# Side-chain replacements in a minibinder against a KilA-N domain protein

A phenylalanine sits in a loop of the target, a bacterial KilA-N DNA-binding domain-containing protein, beside a helical surface rich in methionine and bordered by arginines. A helical minibinder of 73 residues was modelled against this site.

Target sequence: MADIILQEKIRNKILLIREQRVMLDRDLAEFYGVETKVLNQAVKRNIERFPGDFMFQLTEDEFKNLRSQIVTSNSGGQRYRPYVFTEMGIAMLSSILRSKKAIQINIAIMRVFVMVSRIINSSQDLAEKINELENKYNKHDKNIKDIFSALHILLKNKEEEGLNKKEIGFNYEEEK

Starting binder sequence: GDEEEIEALRLMFRLARELAAVFGINGEEEYLIARTIVEFVTEEFDDGVEGESPRAILRRFLRRLRRKRRERQ

Backbone model:
Amino acid sequence: MADIILQEKIRNKILLIREQRVMLDRDLAEFYGVETKVLNQAVKRNIERFPGDFMFQLTEDEFKNLRSQIVTSNSGGQRYRPYVFTEMGIAMLSSILRSKKAIQINIAIMRVFVMVSRIINSSQDLAEKINELENKYNKHDKNIKDIFSALHILLKNKEEEGLNKKEIGFNYEEEK
Amino acid sequence: GDEEEIEALRLMFRLARELAAVFGINGEEEYLIARTIVEFVTEEFDDGVEGESPRAILRRFLRRLRRKRRERQ
């Protein structure tokens, strides 16, 4: 019950800005139980870990649009445009926010992002998608190659048996 | 350093996203993946292994994920 309520609260705070799923610095800070300035100061001290695809600041227009959609009173809104974090940026926060609460909140947020990544583009290009990933991520790396070989076998068996989605063991074999 | 860790995270999320789309991950697998990502970033990005490539970092993540999955069964 409580976990479902937390997941729904997190999902309601995921925004689509620049066609990316993001969360506002103030909403993250609220989840972590810290002030927004504390979160942003920690990030600023580690700014080299947050490239633009991990975190960016909203433009004036983006912020204006967001305020018209969300009834939120915020002191300093004219001079401070919020930062937003993608799932990669939120994961990187785990490298700098190490309290027990922050770790648990980050796991909960990341779980919601993984849930949302189940885009209903499910079956028709599965073999093509696996081939794309294999070509992109290193078909010369033996360990990664072995993982993709196992995935190809699992994908072939699923198509032949017509099995619906079941939990599949991720069989990473330890080899040089 | 930081550039290799950043690229490793890009690879990790791309792989996790595509695997979730392919295999229809259920709620237990979602939790396992999320927990492993956060724990890996918290515990292992500061390892300081000189010259470790993004792919080597990804291999360490995948090894951890496989171990965590096996431990739950």

All structures and outcomes described here came from computation, and none was measured in the laboratory.

In the starting complex, the binder's first helix lay across that phenylalanine, Phe54, and the target's Met88 and Met92. Its second helix ran along target residues Asn106 to Arg118 and also reached Ser94 and Ser95, while its third met target Asn143 and Ile147. Each design below introduced one replacement into the incumbent, the best binder up to that point, and was compared with it.

## Design 1: p.Thr42Ala

Thr42, near the end of the binder's second helix, formed a hydrogen bond to the backbone of target Ser94. Replacing it with alanine was predicted to diminish binding greatly, and the starting binder remained the incumbent.

The variant could not be placed reliably on the target. Alanine has no hydroxyl group, so a reasonable inference is that the binder, as it was seated here, depended on that hydrogen bond.

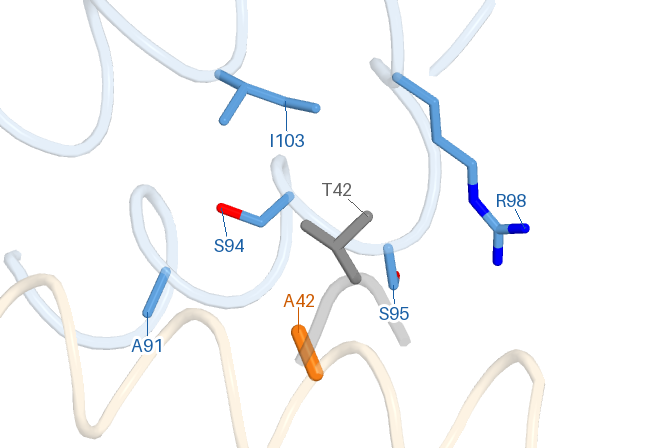
The p.Thr42Ala variant laid onto the incumbent's pose, with the old side chain in gray, the new one in orange, and target Ser94, Ser95, Arg98 and Ile103 in blue. Throughout, dashed lines are the polar contacts of just the one model drawn; some don't hold up in repeat predictions, and the text doesn't count them.

## Design 2: p.Ile6Leu

In the first helix, binder Ile6 rested against target Arg49, Pro51 and Phe54. With leucine in its place, the modelled interaction became much weaker, and isoleucine was retained.

No dependable model of the complex emerged. The two side chains are equal in size, but isoleucine branches closer to the backbone, which suggests that this part of the target was sensitive to shape as well as hydrophobicity.

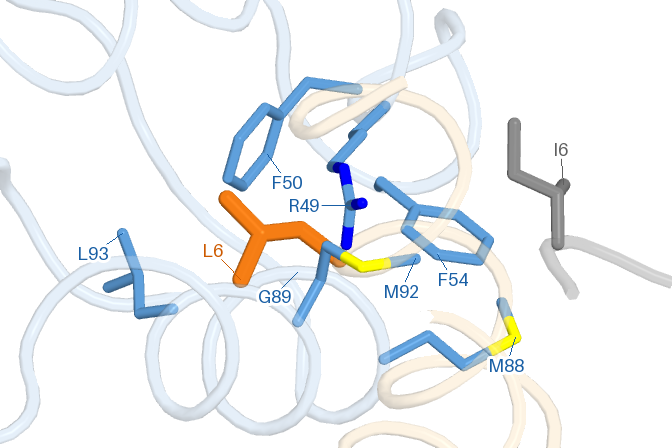
The p.Ile6Leu variant laid onto the incumbent's pose, near target Arg49, Phe50, Phe54 and Met92.

## Design 3: p.Ala34Tyr

Ala34, midway along the binder's second helix, touched target Met110 and Arg111. The design carrying tyrosine here came out far ahead in the prediction and became the incumbent.

Tyr34 lay against target Met110 and Val114, and the binder settled into a different position. Binder Leu9 now reached target Ala91, binder Arg10 met target Phe54, and binder Glu28 paired with target Arg111. Contacts with target Leu126 and Lys129 disappeared, as did a backbone hydrogen bond from binder Gly27 to Arg111. The aromatic ring probably covered a nonpolar patch that a methyl group had left largely open.

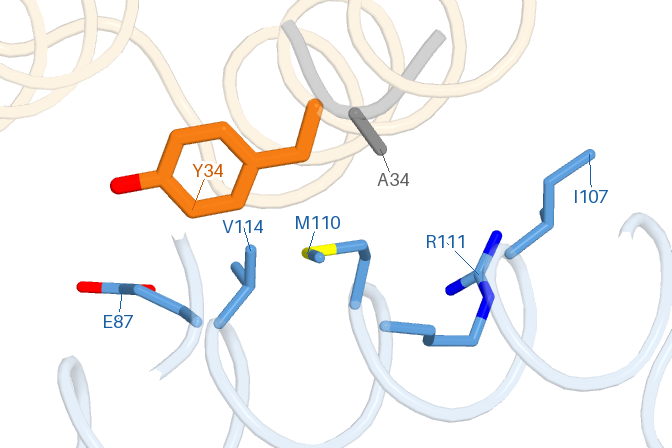
The p.Ala34Tyr replacement with target Ile107, Met110, Arg111 and Val114.

## Design 4: p.Arg69Asp

Arg69, in the binder's third helix, had no consistent partner on the target. Reversing its charge with aspartate was expected to reduce affinity sharply, so the incumbent stood.

Asp69 only grazed target Leu154 and Asn157. The binder moved, and its Leu19, Leu62 and Leu65 met target Leu151, Ala150 and Leu154, respectively. These added contacts did not explain the result. Aspartate is a poor helix former, and it may have unsettled the binder's own structure.

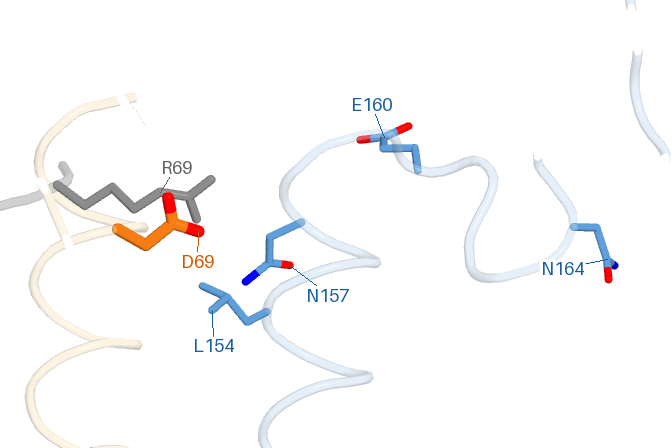
The p.Arg69Asp replacement with target Leu154, Asn157, Glu160 and Asn164.

## Design 5: p.Arg66Ala

About one turn earlier in the same helix, binder Arg66 also lacked a steady contact with the target. Trimming it to alanine left the design far behind in the prediction, and the arginine stayed.

The variant's placement was too uncertain to interpret, and there was no lost contact to blame. The arginine might have mattered through the binder's fold or its overall charge.

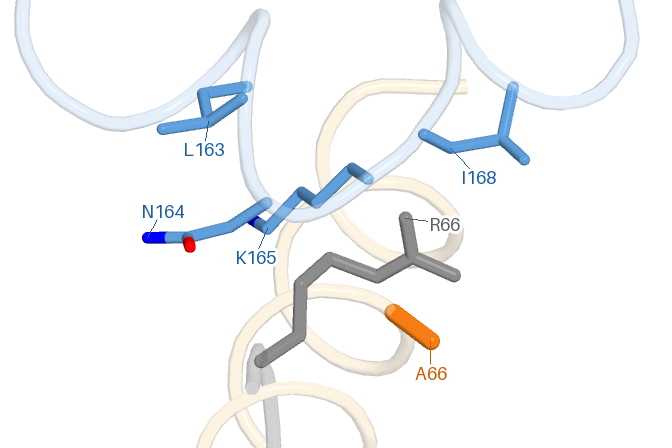
The p.Arg66Ala variant laid onto the incumbent's pose, with target Leu163, Asn164, Lys165 and Ile168.

## Design 6: p.Thr42Ala

In the incumbent carrying Tyr34, binder Thr42 leaned on target Ile103. Alanine at this position was predicted to boost binding, and the new incumbent carried both Tyr34 and Ala42.

Ala42 nestled against target Ser94 and Ile103, while a shift of the binder brought its Val41 onto target Met92. The same replacement had fared very badly in design 1, and the two backgrounds differed only at position 34. With Tyr34 present, the threonine no longer made its hydrogen bond to Ser94. Its hydroxyl had presumably become dispensable, leaving a smaller side chain free to fit more closely.

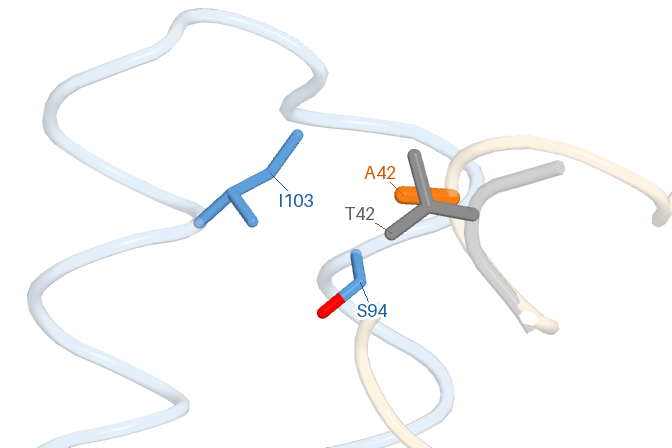
The p.Thr42Ala replacement beside target Ser94 and Ile103.

## Design 7: p.Ile6Glu

Binder Ile6, still lying against target Arg49, Pro51 and Phe54, was changed to glutamate. The modelled interaction weakened greatly, and the replacement was dropped.

Glu6 touched the same residues, but the binder was displaced. Its Asp2 no longer packed against Arg49, and target Arg118 lost both a backbone hydrogen bond from binder Ile25 and a salt bridge with binder Glu30. Despite the nearby arginine, a carboxylate was probably ill suited to covering proline and phenylalanine. Together with design 2, this pointed to a need for both the nonpolar character and the shape of isoleucine.

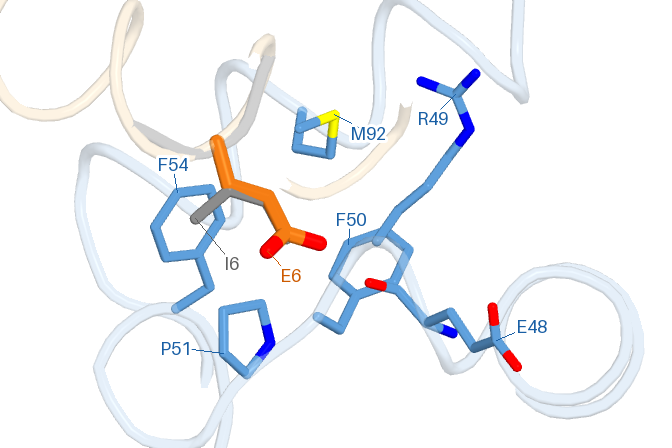
The p.Ile6Glu replacement near target Arg49, Pro51 and Phe54, with the earlier binder laid onto the new pose.

## Design 8: p.Val38Asn

Val38, in the binder's second helix, sat against target Asn106, Ile107 and Met110. Asparagine here was predicted to diminish binding severely, leaving the incumbent unchanged.

In the altered pose, Asn38 instead touched target Ala91 and formed a hydrogen bond with Ser94. That bond apparently did not repay the loss of valine's nonpolar packing. An amide must give up its bonds to water on entering an interface, so a new hydrogen bond need not be a net gain.

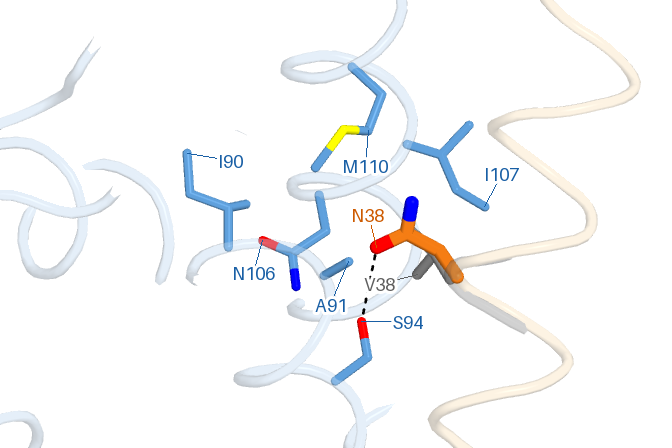
The p.Val38Asn replacement among target Ala91, Ser94, Asn106, Ile107 and Met110, with the earlier binder laid onto the new pose.

## Design 9: p.Arg55Lys

Arg55, in the binder's third helix, made only glancing contact with target Phe170. Exchanging it for lysine left the expected affinity about the same, and the incumbent was kept.

The pose changed, and Lys55 brushed target Asn143 and Ile147. Both side chains are long and positively charged, and neither engaged the target closely, which probably made them interchangeable.

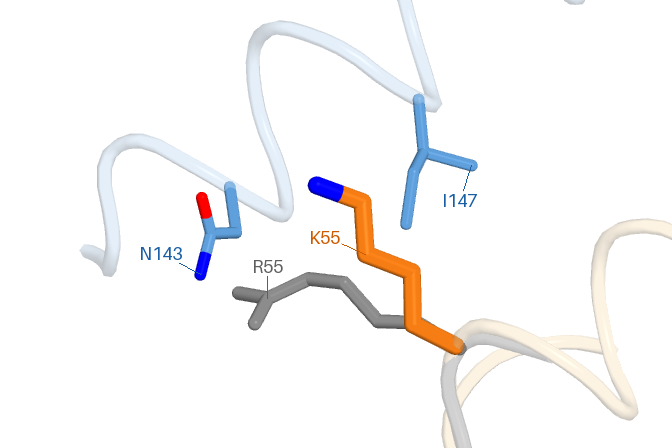
The p.Arg55Lys replacement near target Asn143 and Ile147, with the earlier binder laid onto the new pose.

## Design 10: p.Leu9Phe

Leu9, in the binder's first helix, occupied a hydrophobic patch formed by target Phe54, Ala91 and Met92. The phenylalanine variant fell far behind in the prediction and was set aside.

Phe9 kept those partners and added target Met88, while binder Val38 gained target Ile103. However, the binder moved, its Asp2 lost its salt bridge and packing with target Arg49, and its Arg10 came away from Met88. The rigid ring may have fitted only by pushing the first helix out of position.

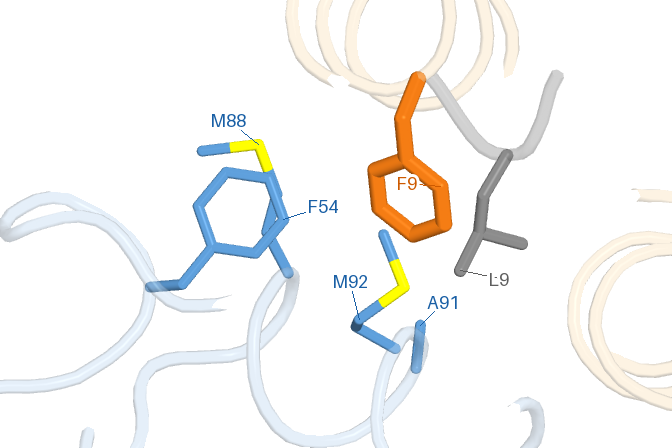
The p.Leu9Phe replacement with target Phe54, Met88, Ala91 and Met92.

## Design 11: p.Phe13Thr

One turn farther along, binder Phe13 spanned target Glu87, Met88, Ala91 and Met110. Its replacement by threonine was expected to reduce affinity greatly, so phenylalanine remained.

Thr13 reached only Met88. In the shifted complex, binder Arg17 and Phe23 packed against target Glu87 and Leu155, respectively, and binder Asp2 lost its packing with target Arg49. A short, polar side chain probably could not bridge the target helices as the ring had done.

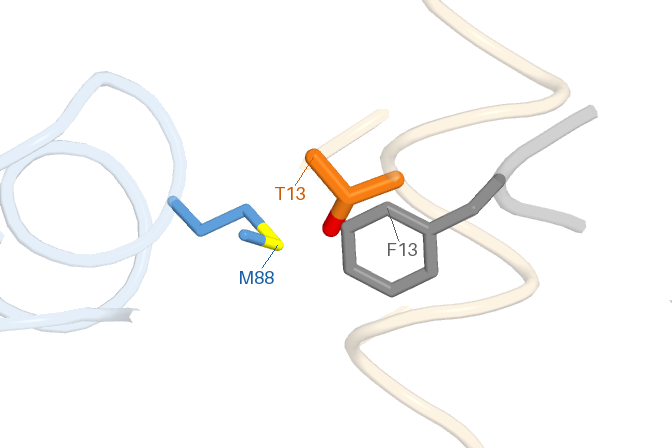
The p.Phe13Thr replacement beside target Met88, with the earlier binder laid onto the new pose.

## Design 12: p.Leu9Glu

Binder Leu9, in contact with target Phe54, Ala91 and Met92, was next changed to glutamate. This made the modelled interaction far weaker, and the incumbent held.

The prediction gave no trustworthy arrangement of the two chains. The likely difficulty was the cost of burying a negative charge among nonpolar side chains that could not compensate for it.

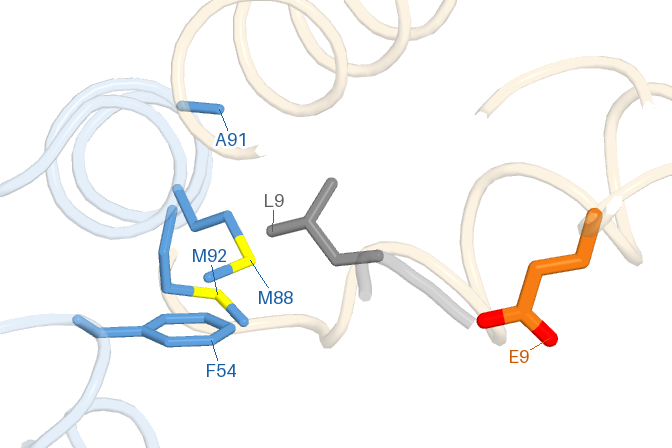
The p.Leu9Glu variant laid onto the incumbent's pose, among target Phe54, Met88, Ala91 and Met92.

## Design 13: p.Leu9Met

Methionine then took the place of binder Leu9, facing target Phe54, Ala91 and Met92. The design came out roughly level in the prediction, and leucine was carried forward.

Met9 kept these partners and added target Met88. Elsewhere, binder Leu11 met target Ile147, and binder Arg10 left target Phe54. Methionine and phenylalanine thus touched the same residues with very different outcomes. The patch seemed to accept a flexible, nonpolar chain more readily than either a ring or a charge.

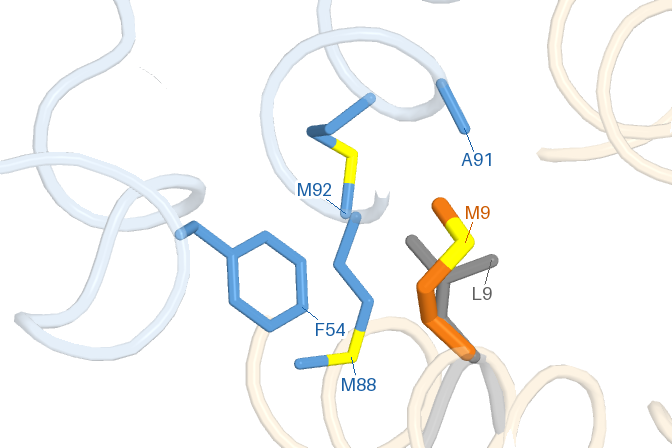
The p.Leu9Met replacement among target Phe54, Met88, Ala91 and Met92, with the earlier binder laid onto the new pose.

## Design 14: p.Gly27Ile

Gly27, at the start of the binder's second helix, scarcely reached target Val114 and Arg118. Isoleucine was expected to enhance affinity, and it joined Tyr34 and Ala42 in the incumbent.

Ile27 packed against both target residues. As the binder adjusted, its Tyr31 moved from target Ile107 onto Val114 and Met115, its Glu28 lost the salt bridge with target Arg111, and its Val38 left target Met110. Covering Val114 and the nonpolar stem of Arg118 plausibly outweighed those losses.

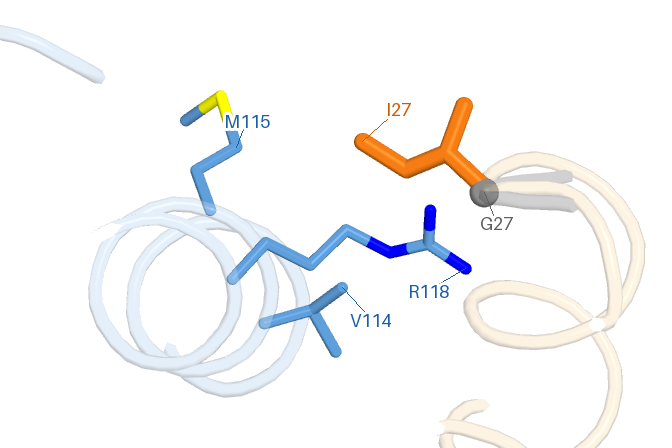
The p.Gly27Ile replacement near target Val114, Met115 and Arg118, with the earlier binder laid onto the new pose.

## Design 15: p.Leu19Val

Leu19, in the binder's first helix, had no lasting target contact in the incumbent. Valine was predicted to diminish binding and was not adopted.

Val19 likewise found no steady partner, so the contacts offered no explanation, although the pose changed. Valine is shorter and less favorable in helices, and it may have disturbed packing within the binder.

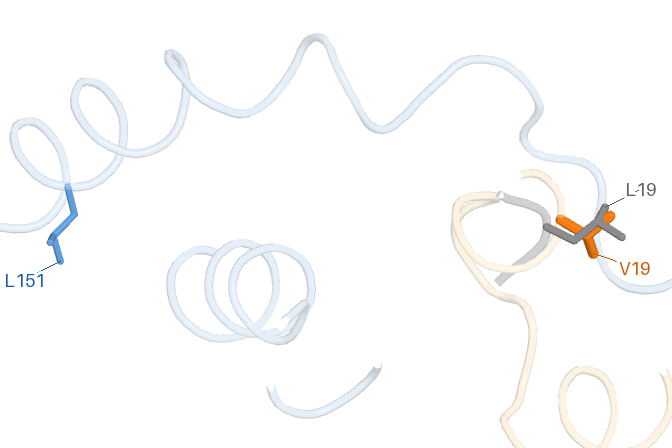
The p.Leu19Val replacement with target Leu151.

## The combination of p.Gly27Ile, p.Ala34Tyr and p.Thr42Ala

Design 14 ranked best overall. It came out far ahead of the starting binder in the prediction, and its interface was modelled with confidence.

Final binder sequence: GDEEEIEALRLMFRLARELAAVFGINIEEEYLIYRTIVEFVAEEFDDGVEGESPRAILRRFLRRLRRKRRERQ

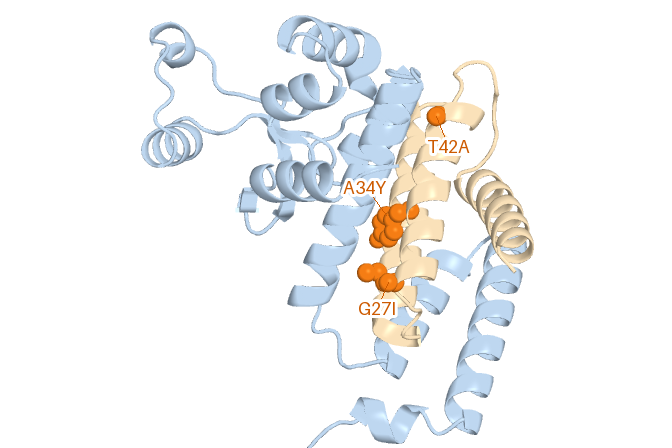
The whole final complex, with the target in pale blue, the binder in pale orange, and the changed side chains Ile27, Tyr34 and Ala42 as orange spheres.

## What this target wants from a binder

The predictions favored a closely fitted hydrophobic face built from the first two helices. On the first, that meant isoleucine at position 6 against target Pro51 and Phe54, leucine or methionine at 9 against Phe54 and Met92, and phenylalanine at 13 between Met88 and Met110. On the second, it meant isoleucine at 27 and tyrosine at 34 around target Val114, with valine at 38 against Asn106 and Ile107. Alanine was preferred at 42 only when Tyr34 was present.

Polar contacts bordered this face in the best model. Binder Asp2, Arg10, Arg17 and Glu30 formed salt bridges with target Arg49, Asp53, Glu87 and Arg118, respectively, although none of these binder positions was varied.

The predictions disfavored glutamate at 6 or 9, small polar residues at 13 or 38, and hydrophobic residues of a different shape, namely leucine at 6 and phenylalanine at 9. They also favored keeping binder Leu19, Arg66 and Arg69, so a position without steady target contacts should not be assumed free to change.